# Exploring a nanobody's interface with a CoA-binding protein

The target is a CoA-binding protein from a Crocinitomicaceae bacterium, or possibly one domain of it. The site spans loop and helical surface, mixing aromatic rings with polar and charged side chains.

Target sequence: MNLAKKNTVLVLGASPNFNRYSYRAVTELNQQNYDVTAVGRRNGDINGIKIHQTIPTAQYDIITVYLNVQNQRLYEQKLIQLKPKRIILNPGAENPSFEKLAHKNGIEVIVACSLVMLSLRNFELKL

Starting binder, a 118-residue nanobody: QVQLQESGGGLVQAGGSLRLSCAASGTISLIDSVGWYRQAPGKERELVAGILSSGGTHYADSVKSRFTISRDNAKNTVYLQMNSLKPEDTAVYYCAAILIFREEPSYWGQGTQVTVSS

Structure prediction before any mutation:
Amino acid sequence: MNLAKKNTVLVLGASPNFNRYSYRAVTELNQQNYDVTAVGRRNGDINGIKIHQTIPTAQYDIITVYLNVQNQRLYEQKLIQLKPKRIILNPGAENPSFEKLAHKNGIEVIVACSLVMLSLRNFELKL
Amino acid sequence: QVQLQESGGGLVQAGGSLRLSCAASGTISLIDSVGWYRQAPGKERELVAGILSSGGTHYADSVKSRFTISRDNAKNTVYLQMNSLKPEDTAVYYCAAILIFREEPSYWGQGTQVTVSS
Repeated sequence: MNLAKKNTVLVLGASPNFNRYSYRAVTELNQQNYDVTAVGRRNGDINGIKIHQTIPTAQYDIITVYLNVQNQRLYEQKLIQLKPKRIILNPGAENPSFEKLAHKNGIEVIVACSLVMLSLRNFELKL
Repeated sequence: QVQLQESGGGLVQAGGSLRLSCAASGTISLIDSVGWYRQAPGKERELVAGILSSGGTHYADSVKSRFTISRDNAKNTVYLQMNSLKPEDTAVYYCAAILIFREEPSYWGQGTQVTVSS
């Protein structure tokens, strides 16, 4: 049996607040054995995964975004520079102008709920 | 609809232990997480511990290492084991359910009193 390639996932807009979708996403990604990096405005940790306040230099296969459009502005150029295979804009993070920009740069952008994709085991579908 | 029933509260001396239970019934398939909250007189309700359906746990700093949250799926019951209790832990303890489509508790139990005497 061939070992599957481990995907690296950046959760942008992570929150240390247990109630938030991004907290749940970091937890579920970790439990499904993804290599998870969490980035958000507040310091903290999510079950041992540190929340960074700036995006660490690394290659990310998937970036899932939990930021509204206004807060996404700070990251749009960096996200293009990182050139992930896929960016997921979760509900409330829809950003048509960024979607166009990312597509022009060869980056797949989808608008979807990451928690639903993780529950259905199709988070990496056609990646 | 979800119903939550707490039990296990009571009076205990400082340094003692209690185990709270939160039994869930109704449309429990929609529950994403259960949290234990507490409210002392004159204070705001605060999250003490939580457990996700995926198994991830969370603890407030004030209770880390002393409290343990766990789940028995066969009984649809979430437990809060409270050890090394302090007078500062005196409060009404509530369990709350957060649905998969919400970022705030949708259902609350009636609460159970925990009193820690010195």

Everything said here about binding rests on computed structures and outcomes, with nothing measured. Numbering is sequential along each chain and follows no antibody scheme.

The target offers F18, N19, R20 and N47 from loops, and Y21, Y23, R24, T27, E28 and Q31 from helices. The binder meets them with its framework and its variable loops, CDR1, CDR2 and CDR3. Each mutant is built on and compared with the template, the best design so far.

## L52M and S54T

What do L52M and S54T do to binding? They are predicted to strengthen it, and this mutant becomes the template. In CDR2, methionine keeps leucine's packing against target F18, R24 and T27 but lets go of Y23. Where S54 only grazes the surface, T54 hydrogen-bonds to target E28 and makes a backbone hydrogen bond with Q31. These bonds may explain the gain, though neither swap is tested alone.

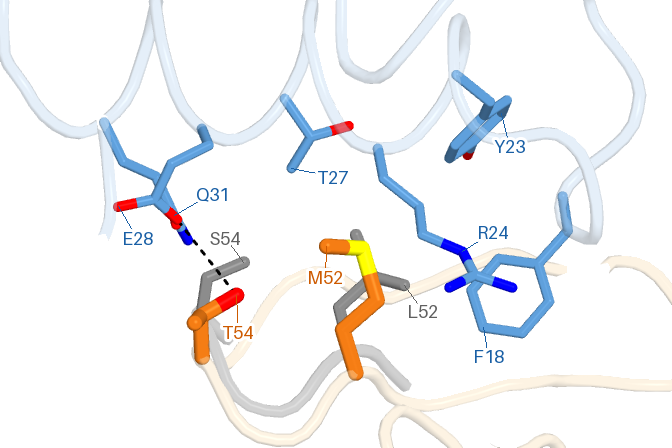
L52M and S54T, with old side chains gray, new ones orange, and target F18, Y23, R24, T27, E28 and Q31 blue. The close-ups each come from a single predicted structure, whose polar contacts are dashed; the text goes by what most predictions agree on, which may be fewer bonds.

## S33R and I98V

Do S33R and I98V make a weaker binder? Yes, the prediction is weaker. In CDR1, R33 still rests against target F18 and adds a hydrogen bond to the N19 backbone. In CDR3, the shorter V98 leaves target F18 and only brushes N19. Binder M52 regains target Y23, but target R24 loses its packing with binder D32 and its backbone hydrogen bonds with I100 and R102, which may outweigh the additions.

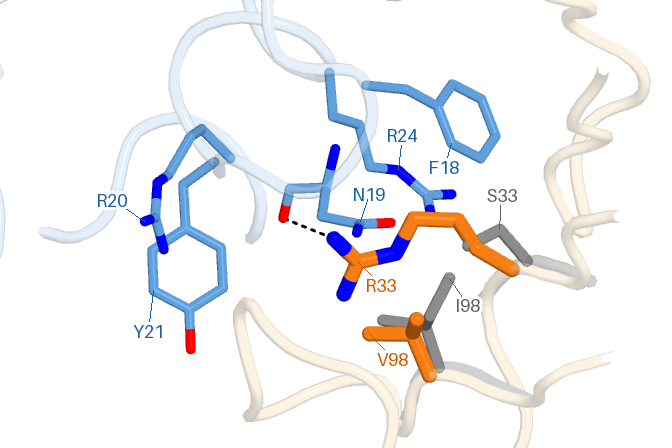
S33R and I98V beside target F18, N19, R20, Y21 and R24.

## D32N and L99T

What is the consequence of D32N and L99T? Predicted binding is essentially unaltered, so the template stays. Neutral N32 in CDR1 trades aspartate's packing and salt bridge with target R24 for a hydrogen bond. In CDR3, position 99 goes from skimming R24 to making a backbone hydrogen bond with it, while binder I100 loses its own and settles against target L115. The exchanges plausibly cancel.

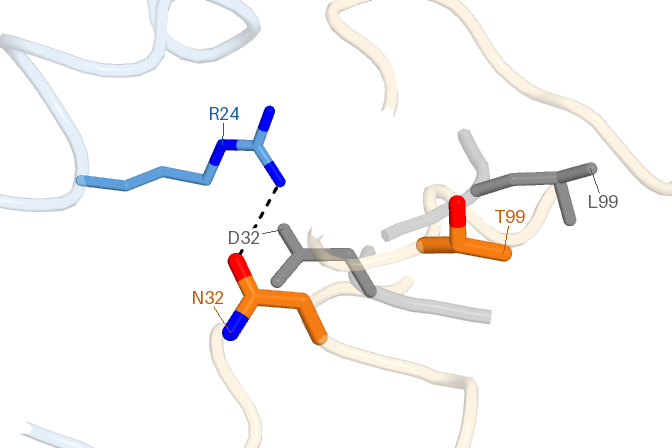
D32N and L99T beside target R24.

## G50V and T57N

Do G50V and T57N impair binding? Yes, severely in the prediction. In the template's CDR2, G50 lies at the edge of target F18, and T57 lightly meets target Y23 and N47. The mutant cannot be placed reliably, so its contacts are unknown. Valine may crowd a space that suits glycine, but either swap could be responsible.

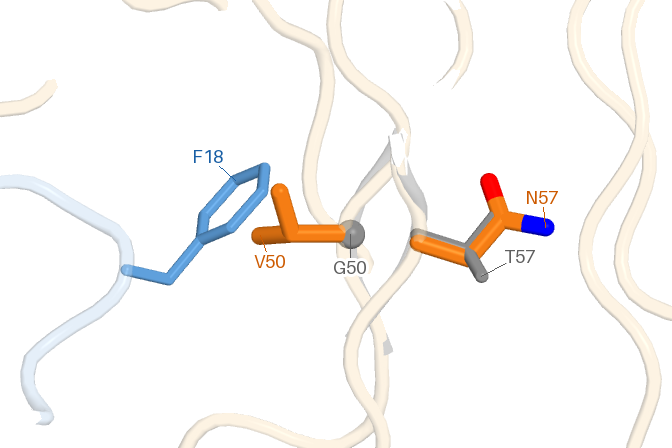
G50V and T57N laid onto the template's pose, near target F18.

## R102H

How does R102H compare with the template? It is predicted to underperform. This CDR3 position keeps its backbone hydrogen bonds with target Y21 and R24, but the one between binder I100 and target R24 disappears. Perhaps the shorter, mostly neutral histidine changes how the loop sits.

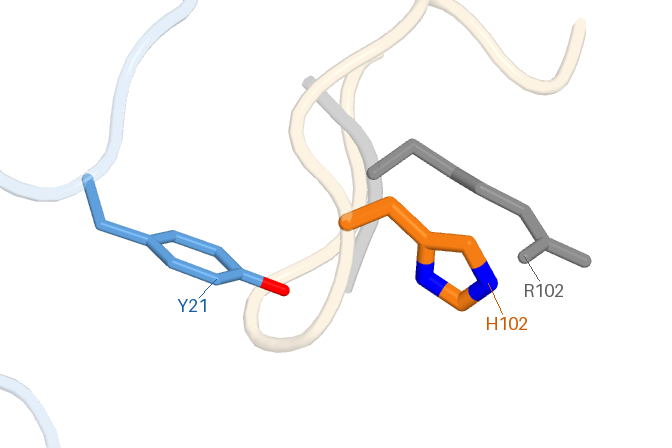
R102H beside target Y21.

## L99Y and F101I

How does binding shift, if at all, with L99Y and F101I? The prediction shifts sharply downward. In the template, L99 hardly reaches target R24, and F101 makes a backbone hydrogen bond with target Y21. No dependable complex emerges for the mutant. Adding a ring at one position and removing one nearby might reshape CDR3, though the effects cannot be separated.

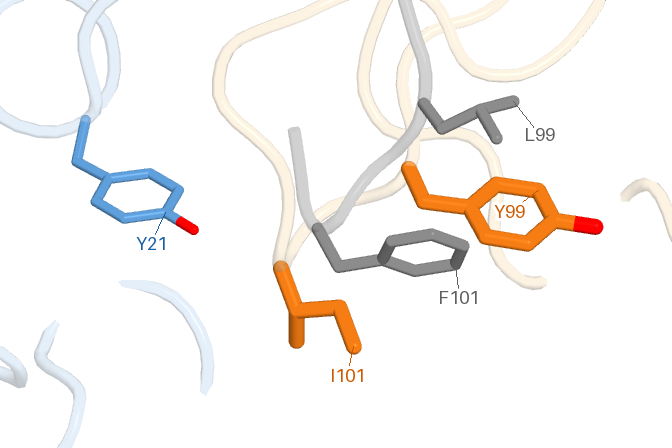
F101I and L99Y with target Y21.

## T54L and H58W

What do T54L and H58W do to binding? They weaken it in the model. L54 lies against target E28 but lacks threonine's hydrogen bonds with E28 and Q31. W58, also in CDR2, covers target F18 and Y23 while giving up histidine's hydrogen bond to Y23. Nonpolar bulk seems a poor substitute for these polar contacts.

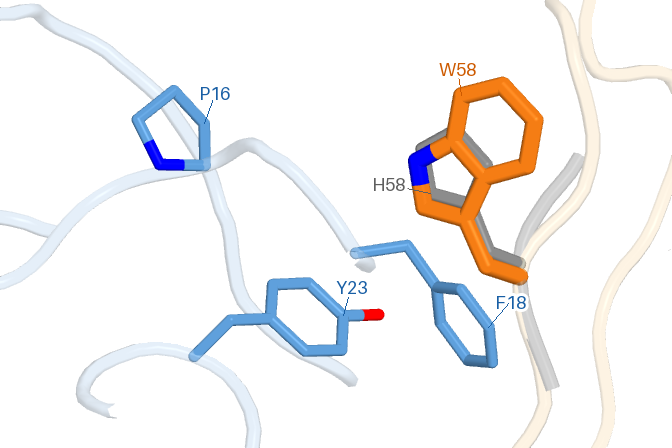
H58W beside target P16, F18 and Y23.

## S33N and G56S

Do S33N and G56S make a weaker binder? Yes, computed binding falls. N33 keeps target F18 and reaches R24, while S56 in CDR2 hydrogen-bonds to target E28, where glycine only skirts F18, T27 and Q31. Yet target R24 loses its packing with binder D32 and its backbone hydrogen bond with I100. New local contacts may come at a cost elsewhere.

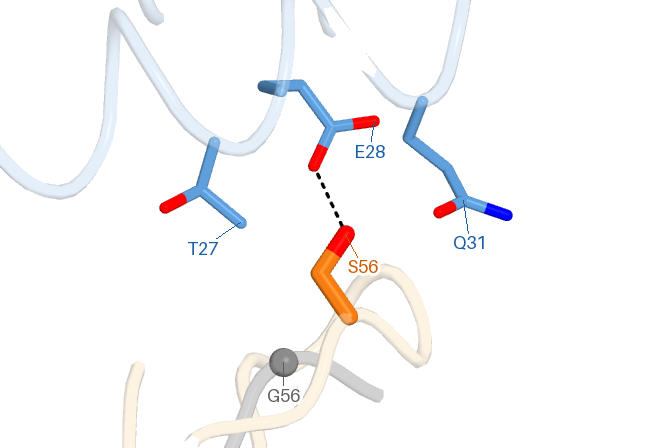
G56S beside target T27, E28 and Q31.

## S33E and E103L

What follows from S33E and E103L? Predicted binding is greatly reduced. The template's E103, in CDR3, nestles against target R20 and Y21, forming a salt bridge with R20 and a hydrogen bond to the Y21 backbone. Leucine's side chain can make neither bond, and E33 brings a charge to where serine meets target F18. Either could hurt, but the mutant's position is too uncertain to tell.

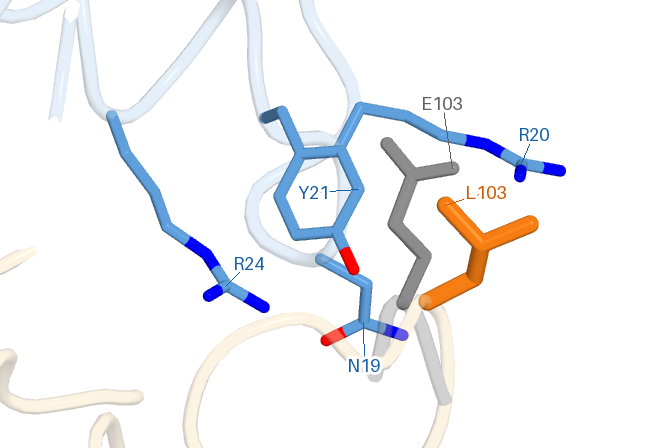
E103L laid onto the template's pose, with target N19, R20, Y21 and R24.

## R102K

Does R102K impair binding? No, modelled binding is left about intact, and the template keeps arginine. Lysine preserves the backbone hydrogen bonds with target Y21 and R24. Set beside histidine's result, this suggests that a long, flexible, positive side chain suits the loop here.

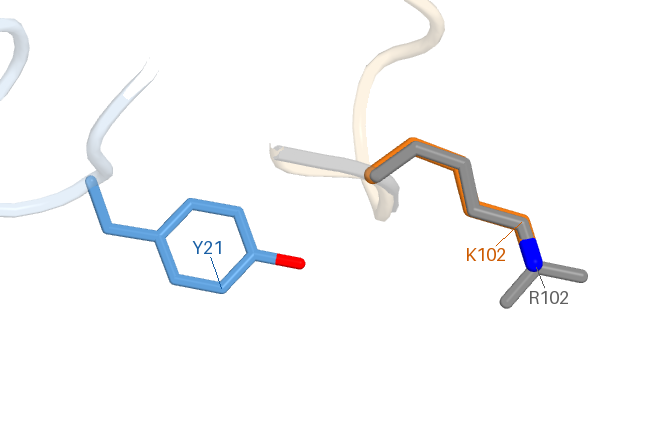
R102K beside target Y21.

## G50E

How does G50E measure up to the template? It is expected to fall far short. Glycine sits just within reach of target F18, and with glutamate there is no trustworthy bound arrangement. This lone swap, consistent with the earlier valine mutant, suggests that binder position 50 has little room for a side chain.

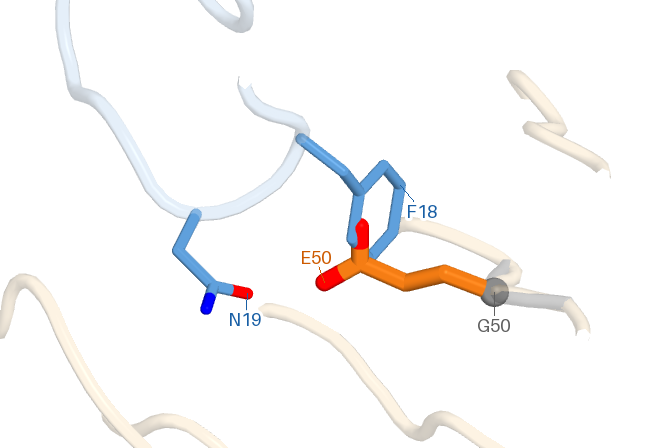
G50E laid onto the template's pose, with target F18 and N19.

## T54R

Does binding shift with T54R? The prediction hardly moves, so threonine stays. Arginine replaces the hydrogen bonds to target E28 and Q31 with packing and a salt bridge at E28. Either kind of polar partnership with that glutamate appears to serve.

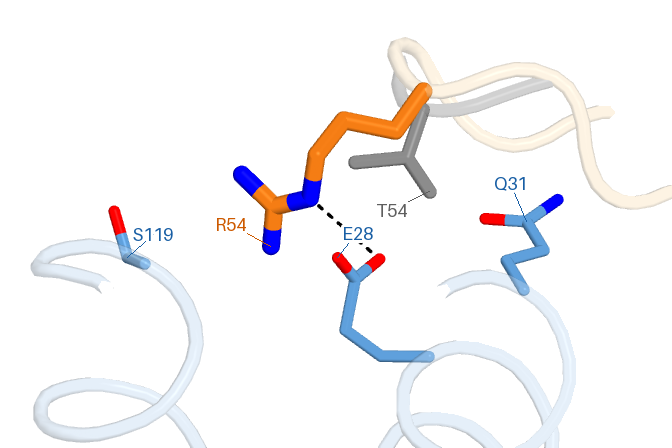
T54R beside target E28, Q31 and S119.

## I98T

What does I98T do to binding? It strengthens predicted binding and joins the template. Isoleucine leans on target F18, whereas threonine fits against N19 and hydrogen-bonds to it. Similarly sized valine scarcely engages N19 in its paired mutant, so the hydroxyl, a natural partner for asparagine, is the likely advantage.

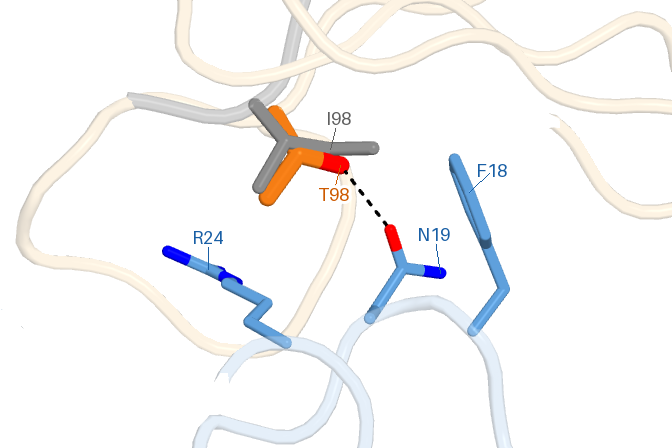
I98T beside target F18, N19 and R24.

## S33P

Does S33P make a weaker binder? Yes, according to the model. Proline retains the contact with target F18, but binder D32 exchanges its packing and salt bridge with target R24 for a backbone hydrogen bond, and binder I100 loses its bond to R24. As in the arginine and asparagine mutants, replacing S33 seems to unsettle the arrangement around R24.

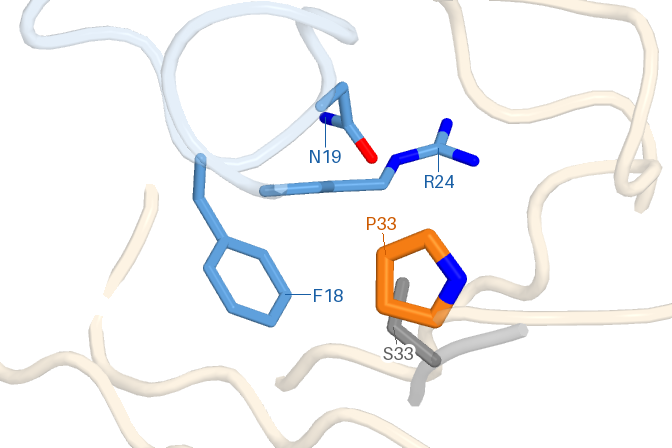
S33P beside target F18, N19 and R24.

## D32A and V34I

What is the consequence of D32A and V34I? Predicted binding is enhanced, and both CDR1 swaps enter the template. Alanine gives up the salt bridge and nearly all contact with target R24, while I34, like valine, only grazes target F18. Binder T54 gains packing against target E28. These contacts do not readily explain the gain, but the salt bridge is evidently dispensable in this mutant.

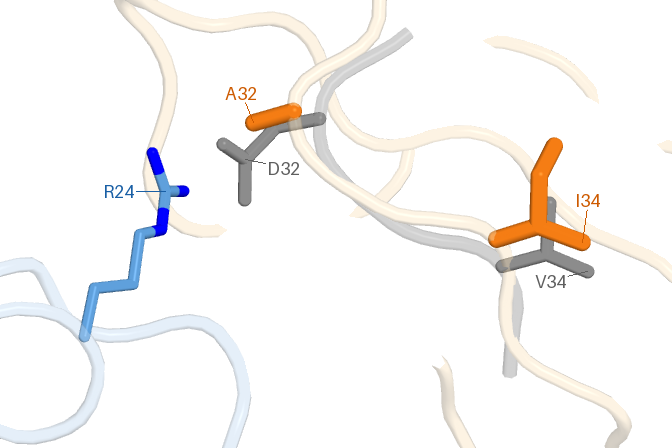
D32A and V34I with target R24.

## P105G

Does P105G impair binding? Yes, computed binding suffers. Both proline and glycine make only glancing contact with target N19, so the contacts offer no explanation. Glycine may loosen a CDR3 shape that proline steadies.

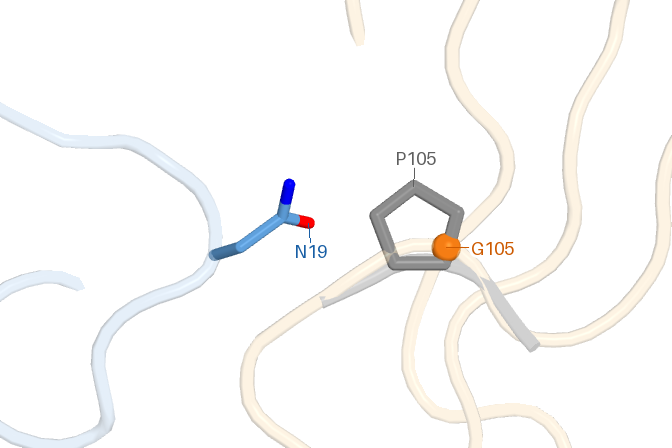
P105G beside target N19.

## G56R and R102D

How do G56R and R102D compare with the template? Together they are predicted to underperform badly. In the template, G56 lies just beside target T27 and Q31, and R102 makes backbone hydrogen bonds with target Y21 and R24. The mutant finds no convincing placement. Bulk at 56, charge reversal at 102, or both could be the cause.

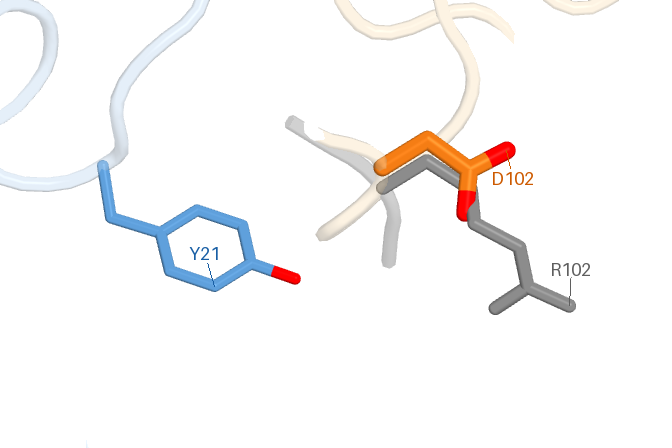
R102D laid onto the template's pose, with target Y21.

## What this target wants

The best design carries D32A, V34I, L52M, S54T and I98T. Its predicted binding is far better than the starting nanobody's, and its interface is modelled with confidence.

Final sequence: QVQLQESGGGLVQAGGSLRLSCAASGTISLIASIGWYRQAPGKERELVAGIMSTGGTHYADSVKSRFTISRDNAKNTVYLQMNSLKPEDTAVYYCAATLIFREEPSYWGQGTQVTVSS

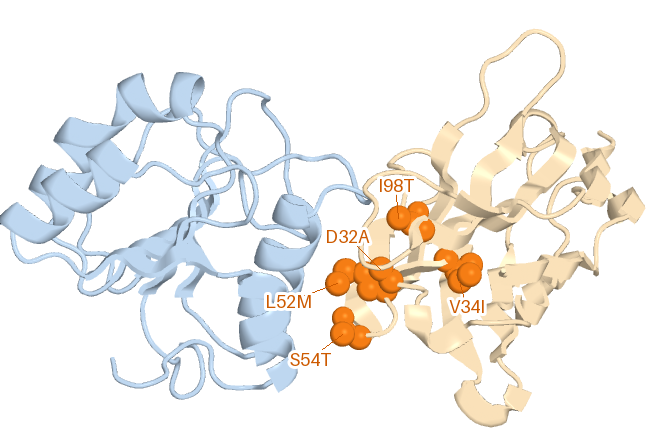
The whole final complex, with the target pale blue, the binder pale orange and the changed side chains as orange spheres.

The predictions favor surrounding target F18 with a small serine at binder position 33, nonpolar L47 and M52, and H58, whose ring also packs against target Y23. Polar partners suit the neighboring surface: binder Y37 and T98 for target N19, H58's hydrogen bond for target Y23, threonine or arginine at 54 for target E28, and acidic E103 for target R20.

Backbone hydrogen bonds link binder T57 to target N47, and binder residues 100 to 102 to target Y21 and R24. The models favor preserving that CDR3 arrangement, with arginine or lysine at 102 and proline at 105, while position 32 need not be acidic.

They disfavor replacing binder S33, adding bulk at G50, or putting histidine at 102 or glycine at 105. Warnings against changing G56, T57, H58, F101 and E103, or introducing L54, Y99 or D102, are less certain, because each comes only from paired swaps.